# Reshaping a nanobody against a DUF3263 protein

The target was a DUF3263 domain-containing protein from Actinomycetota, possibly just one domain of it, and the binder was a 112-residue nanobody. All structures and binding outcomes here are predictions, with no experimental measurements behind them.

Target sequence: MTDLDTVPLTDRDRAILDFERSWWTRGGVKETAIGEELELSASRYYALLAEIMDMPAAMDHDPLLVRRLRRLRDARRRSRAAGAEAARDADAGGRP

Starting nanobody: EVQLVESGGGLVQAGGSLRLSCVASGIDIGDYLTAWYRQPPGNERDWVATIDEEEIKYADSVKGRFTVSRDNAKNTLYLQMNSLEPEDTATYYCWDDLSSIWGQGTLVTVSS

The two are predicted to dock like this:
């Protein structure tokens, strides 16, 4: 059992998921709303979202959203692998 | 390359109907969240409807009048607009969450 399997969602985790599910119903710019509503930079928001989406508790909270996010990540990973050759990054990442 | 092409807009009298189409290429629209937005003249772009898997949601201003559907075999998203009102006048856009690219839009003008 990994730490992710036992970790409950924090209030911030839920707020991030709920924002991601419905941000398009708002007017304005997403990054501005992230700063105003969540007090996060855009880069921090996406880093947290990437960690949260793999948590079992996130799937329990909003399965439709989590499936959507995983489909997008997988599609983007395939595109990056085809174009930007991740072999350089994988070689570097293999040495902590 | 993802492309989205909207069509079906035009001039219509209040109370009338139009069906908009969004033909996609470079993406299978059944696999991703897709949406309709509209931009009234001189205003910001407003969300109209979203379809993701079997879940369809509508903005309150269009509920009961507009219907979203997809034809995955034709890779096409549809917006059926009934009981049109002058405030529905806008350029209508389709959007997908994979590419986050907007099409060129199709103009709908509803006259009284």
């Amino acid at each position: 059992m990994t730490d992710l399997d036992t970790v409950p969602l924090t209030d911030r985790d839920r707020a991030i998921l709920d924002f991601e599910r419905s941000w398009w119903t708002r007017g304005g710019v997403k990054e501005t709303a992230i700063g105003e509503e969540l007090e996060l930079s855009a880069s921090r928001y996406y880093a947290l979202l990437a960690e949260i989406m793999d948590m079992p508790a996130a799937m329990d909270h909003d399965p439709l959203l989590v499936r959507r996010l995983r489909r997008l990540r997988d599609a983007r990973r395939r595109s990056r692998a085809a174009g930007a050759e991740a072999a350089r990054d994988a070689d570097a990442g293999g040495r902590p | 390359e993802v492309q989205l092409v909207e069509s079906g807009g035009g001039l219509v009298q209040a109370g009338g109907s139009l069906r908009l189409s969004c033909v996609a290429s470079g993406i299978d629209i059944g696999d991703y969240l897709t949406a309709w937005y509209r931009q009234p003249p001189g205003n910001e772009r407003d969300w109209v409807a979203t379809i993701d898997e079997e879940e369809i949601k509508y903005a309150d201003s269009v509920k009961g009048r507009f219907t979203v559907s997809r034809d995955n075999a034709k890779n096409t998203l549809y917006l059926q607009m009934n009981s049109l009102e002058p405030e529905d006048t806008a350029t209508y856009y389709c959007w997908d969450d994979l590419s986050s690219i907007w099409g060129q839009g199709t103009l709908v003008t509803v006259s009284s």

Residues are numbered sequentially along each chain, without an antibody numbering scheme.

The starting nanobody sat against a helical surface rich in arginines. Its L33, Y37, W47 and T50 gathered around target W24. In CDR2, D52, E53 and E55 formed salt bridges with target arginines, while in CDR3, D97 paired with target R68 and L98 rested on target L72. Each design below was made from the best so far, the incumbent, and compared with it.

## 1. Y32S

With Y32S in CDR1, predicted binding was weaker. The tyrosine had lain against target L72 and A75, and the serine design could not be placed reliably. Losing that nonpolar cover may have loosened the loop's hold.

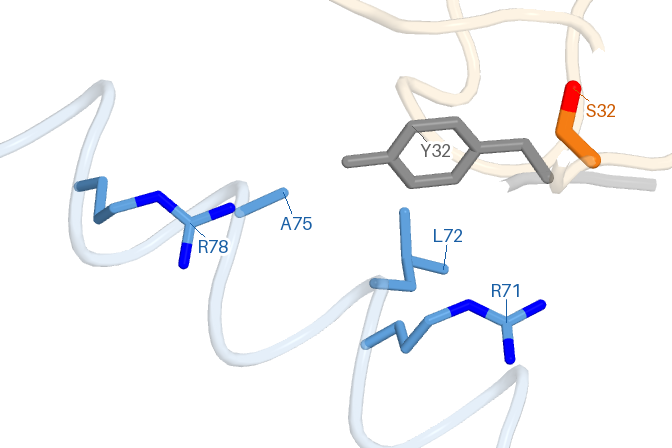
Y32S near target R71, L72, A75 and R78, with the old side chain gray, the new one orange and target residues blue. Here and below, any dashes link polar atoms that lie close in one sampled model; only those that persist from model to model count as bonds in the text.

## 2. L33F

The CDR1 substitution L33F lowered predicted affinity. Leucine had fitted against target W24 and R68, but phenylalanine yielded no trustworthy pose. A rigid ring may be too bulky for that space.

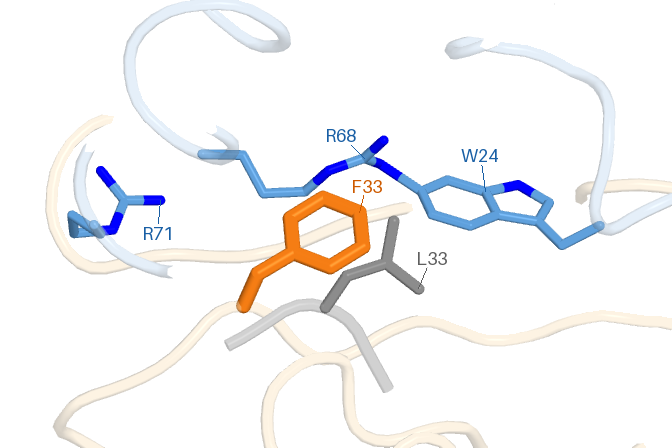
L33F beside target W24, R68 and R71.

## 3. Y32I and D52Q

Combining Y32I in CDR1 with D52Q in CDR2 left computed binding about the same, and neither was kept. Isoleucine touched target L72 but not A75. Glutamine traded the salt bridge with target R71 for a hydrogen bond to W24 and contact with R68. The nanobody shifted, losing further salt bridges and gaining contacts at target G27 and G28, so gains and losses may have cancelled.

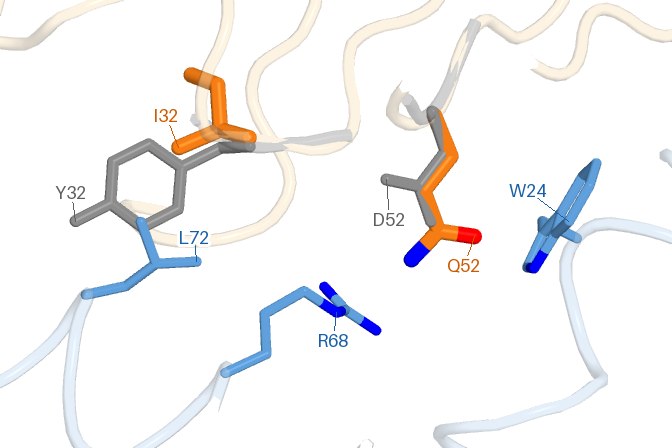
D52Q and Y32I with target W24, R68 and L72, the old binder laid onto the new pose.

## 4. D31N

Predicted affinity held roughly steady with D31N in CDR1, so the starting design remained the incumbent. Both residues made a backbone hydrogen bond with target R71, which presumably did not need the negative charge.

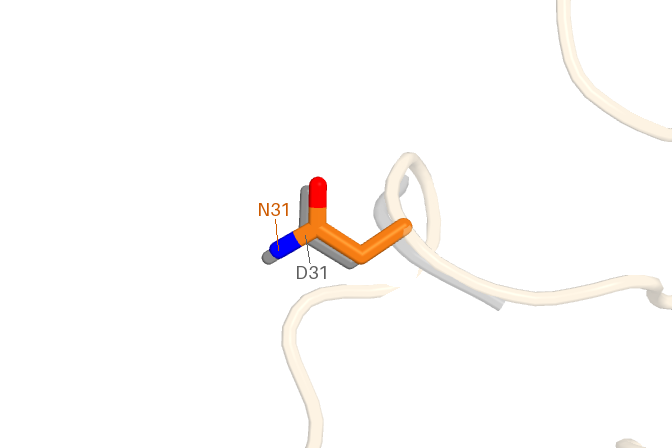
D31N, with no target residue close enough to draw.

## 5. L98Y

L98Y in CDR3 made the nanobody more likely to bind, by the model, and was carried forward. Tyrosine preserved the contact with target L72 and the backbone hydrogen bond to R76, and also lay against A75 and R76. Its broader coverage of the helix probably outweighed the loss of binder Y37's contact with target W24.

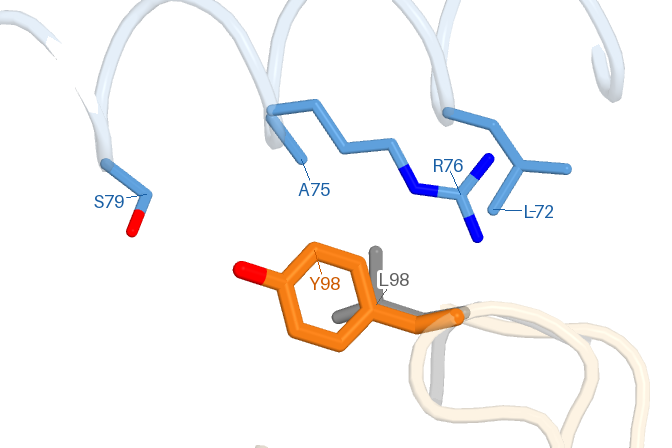
L98Y with target L72, A75, R76 and S79.

## 6. L33M

Computed binding went up with L33M in CDR1, giving a new incumbent. Methionine touched target W24 and R68, as leucine had. Elsewhere, binder D52 met target L64 and binder W95 left target W23. An unbranched, flexible chain may settle here more easily than leucine or phenylalanine, though the contacts alone do not show this.

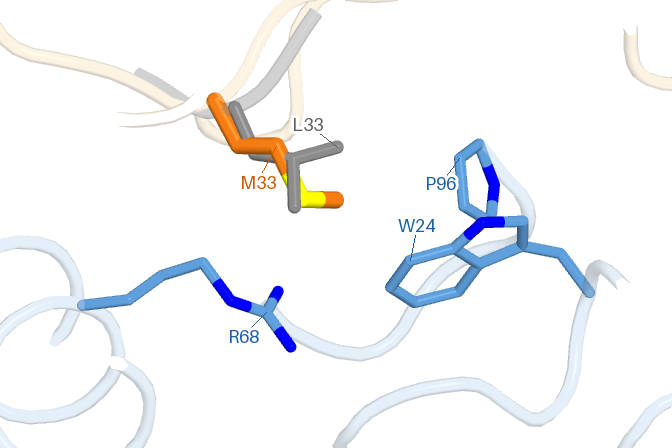
L33M near target W24, R68 and P96.

## 7. E54F and D97E

Together, E54F in CDR2 and D97E in CDR3 made predicted binding far weaker, and the pair was dropped. Binder E54 had lacked a stable partner, whereas phenylalanine reached target L64. Binder E97 kept the salt bridge to target R68. The pose moved, pulling binder D52 and E53 off target L64 and breaking D52's salt bridge with target R71. This design alone could not assign the blame.

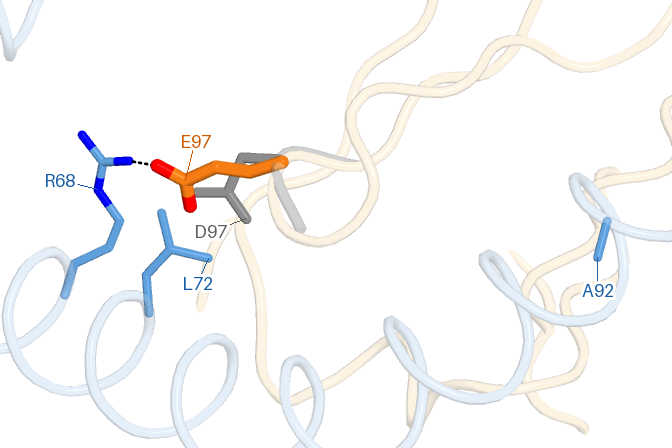
D97E with target R68, L72 and A92.

## 8. E54F

With E54F alone, predicted affinity fell sharply, and the incumbent stayed. Phenylalanine again settled on target L64, the pose shifted, and binder D52 and E53 suffered the same losses. E54F was therefore enough to cause a large drop, apparently because its new hydrophobic contact displaced its neighbors.

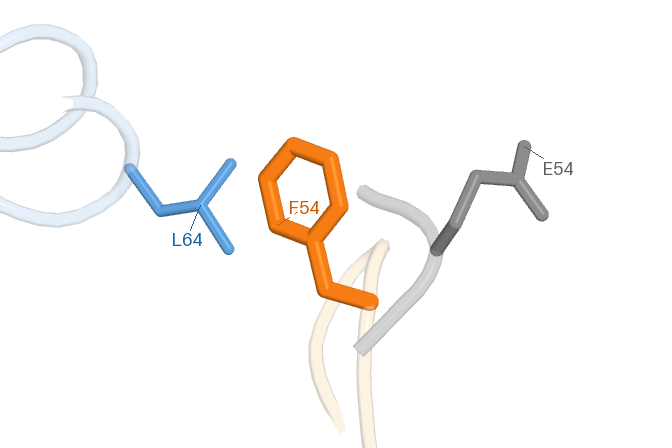
E54F beside target L64.

## 9. Y32S and E55W

Pairing Y32S in CDR1 with E55W in CDR2 gave stronger predicted binding, and both entered the incumbent. Serine gave up tyrosine's contacts with target L72 and A75. Tryptophan lost glutamate's salt bridge to target R21, but spanned W24 as well as L64. In the shifted pose, binder D31 paired with target R78, and binder Y37 hydrogen-bonded to the backbone of target W24.

Since Y32S alone had hurt earlier, the large aromatic ring was a plausible source of the gain, although neither substitution was tested separately on this incumbent.

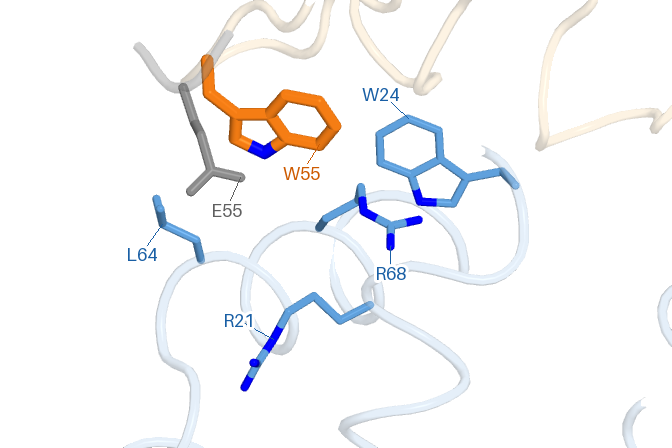
E55W among target R21, W24, L64 and R68.

## 10. D97N

D97N in CDR3 sent computed binding far down and was discarded. Aspartate had formed a salt bridge with target R68 and contacted L72 and R76. In an altered pose, asparagine instead hydrogen-bonded to target E20 and K30 and touched W23, while binder M33 lost target R68. Aspartate and asparagine are similar in size, suggesting that the charge had held the loop in place.

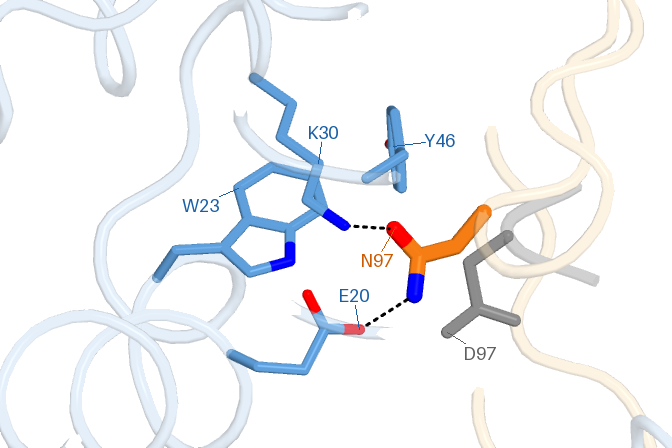
D97N with target E20, W23, K30 and Y46, the old binder laid onto the new pose.

## 11. D97E

Predicted affinity rose with D97E, which was kept. Glutamate retained the salt bridge to target R68 and contact with L72, but lost the backbone hydrogen bond to R76 and approached the like-charged E20. Those contacts do not explain the gain, though the longer chain may have met the arginine at a better angle. A substitution discarded alongside E54F had proved worth a separate test.

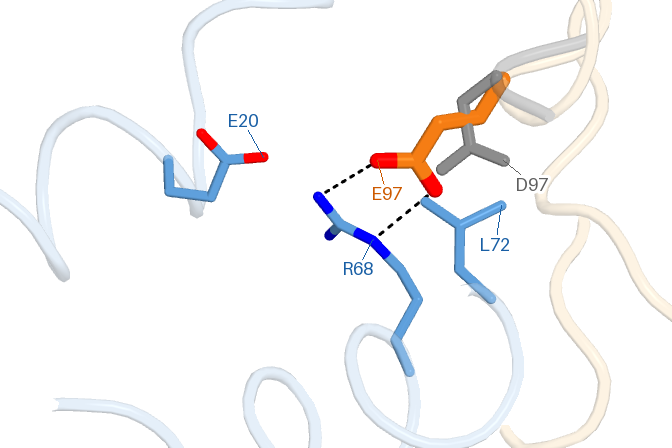
D97E near target E20, R68 and L72.

## 12. T50N

The design carrying T50N in CDR2 was less likely to bind, by the model, and was set aside. Both side chains touched target W24, but binder Y37 lost its hydrogen bond to that residue's backbone. The larger, more polar asparagine may have disturbed the local fit.

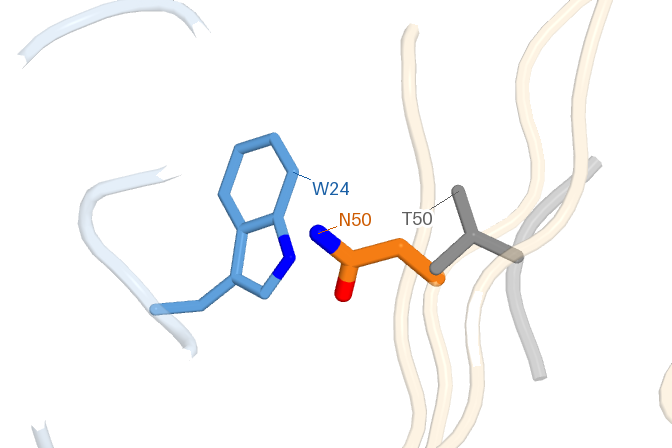
T50N beside target W24.

## 13. M33L

Restoring the CDR1 leucine with M33L made predicted binding much weaker, so methionine stayed. Leucine still reached target W24 and R68, but binder W55 lost target L64. Methionine's shape may have helped the surrounding side chains fit together.

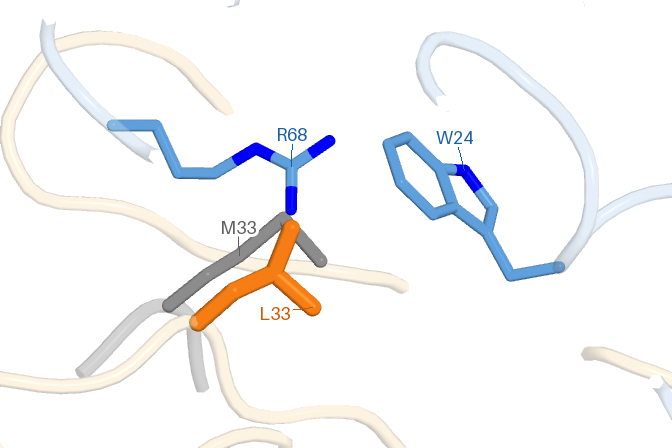
M33L with target W24 and R68.

## 14. W55E

Computed binding went down steeply with the CDR2 reversion W55E, which was rejected. Glutamate kept contact with target L64 but not W24, and a hydrogen bond gained between binder T50 and target W24 did not compensate. This isolated the tryptophan's value, which probably lay in covering both hydrophobic residues.

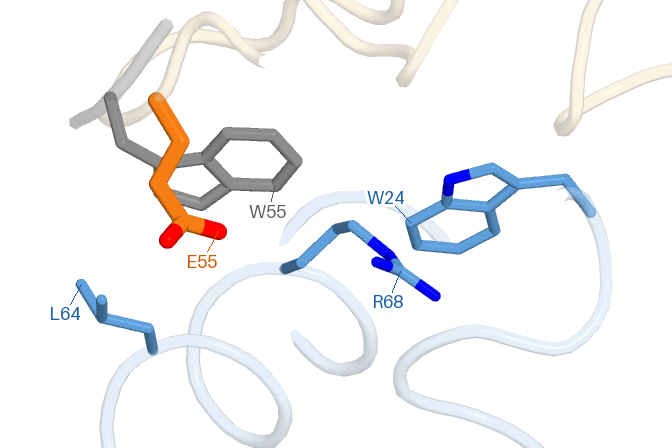
W55E near target W24, L64 and R68.

## 15. D52G

D52G in CDR2 left the nanobody far less likely to bind, by the model, and the incumbent stood. Aspartate had leaned on target R68 and paired with R71, whereas glycine gave no dependable pose. Glutamine had been tolerated alongside Y32I, so the missing side chain or a floppier loop may have mattered beyond the lost charge.

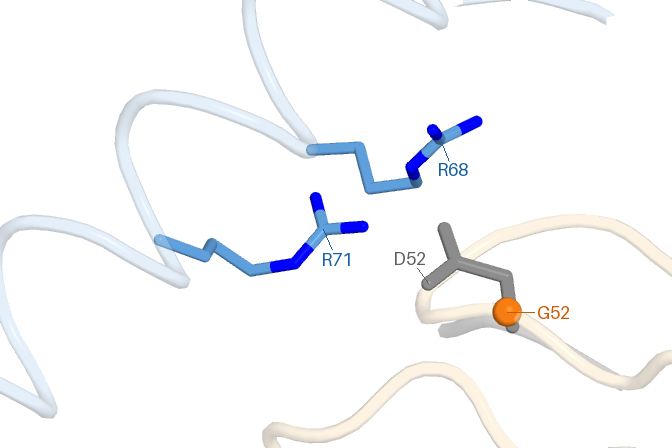
D52G with target R68 and R71, the variant laid onto the earlier design's pose.

## 16. Y98H

With Y98H in CDR3, predicted affinity fell, and tyrosine was retained. Both rings touched target L72, A75 and R76, with hydrogen bonds to R76 and S79. The contacts leave the difference unexplained, though the smaller, more polar histidine may bury less nonpolar surface.

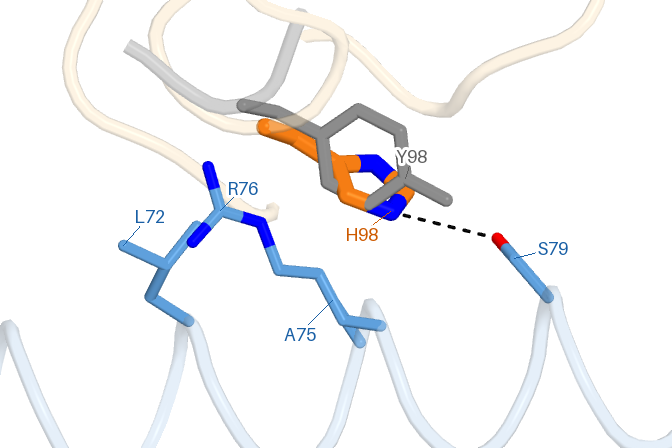
Y98H with target L72, A75, R76 and S79.

## What this target wants from a binder

The best overall was design 11, carrying Y32S, L33M, E55W, D97E and L98Y. Its predicted binding was far stronger than the starting design's, and its interface was modelled with moderate confidence.

Final nanobody: EVQLVESGGGLVQAGGSLRLSCVASGIDIGDSMTAWYRQPPGNERDWVATIDEEWIKYADSVKGRFTVSRDNAKNTLYLQMNSLEPEDTATYYCWDEYSSIWGQGTLVTVSS

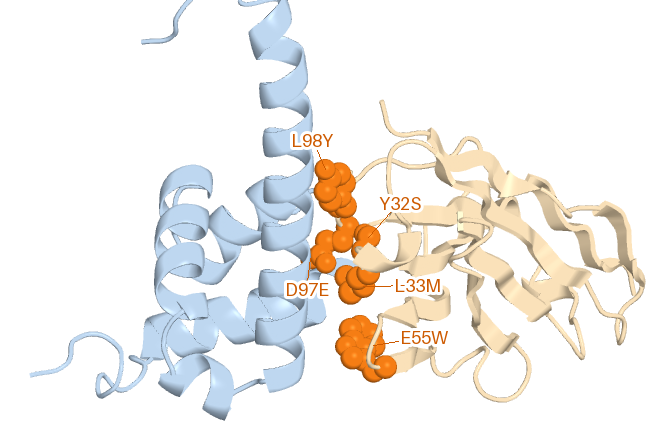
The whole final complex, with the target pale blue, the binder pale orange and side chains that differ from the start as orange spheres.

The predictions favor a binder that surrounds target W24, using a flexible methionine at 33, threonine at 50 and a tryptophan at 55 that also reaches target L64, supported by framework Y37 and W47. Along the target helix from L72 to S79, they prefer tyrosine at binder position 98 to leucine or histidine.

They also favor acidic side chains facing the arginines, with the clearest evidence for glutamate at binder position 97 opposite target R68. In the final model, binder D52, E53 and E54 clustered around target R71, and binder D31 paired with target R78.

The substitutions to avoid, by the model, are phenylalanine at binder position 33 or 54, glycine at 52, and asparagine at 50 or 97. Serine at 32 featured in an improvement only together with tryptophan at 55, so the predictions give no reason to choose it alone.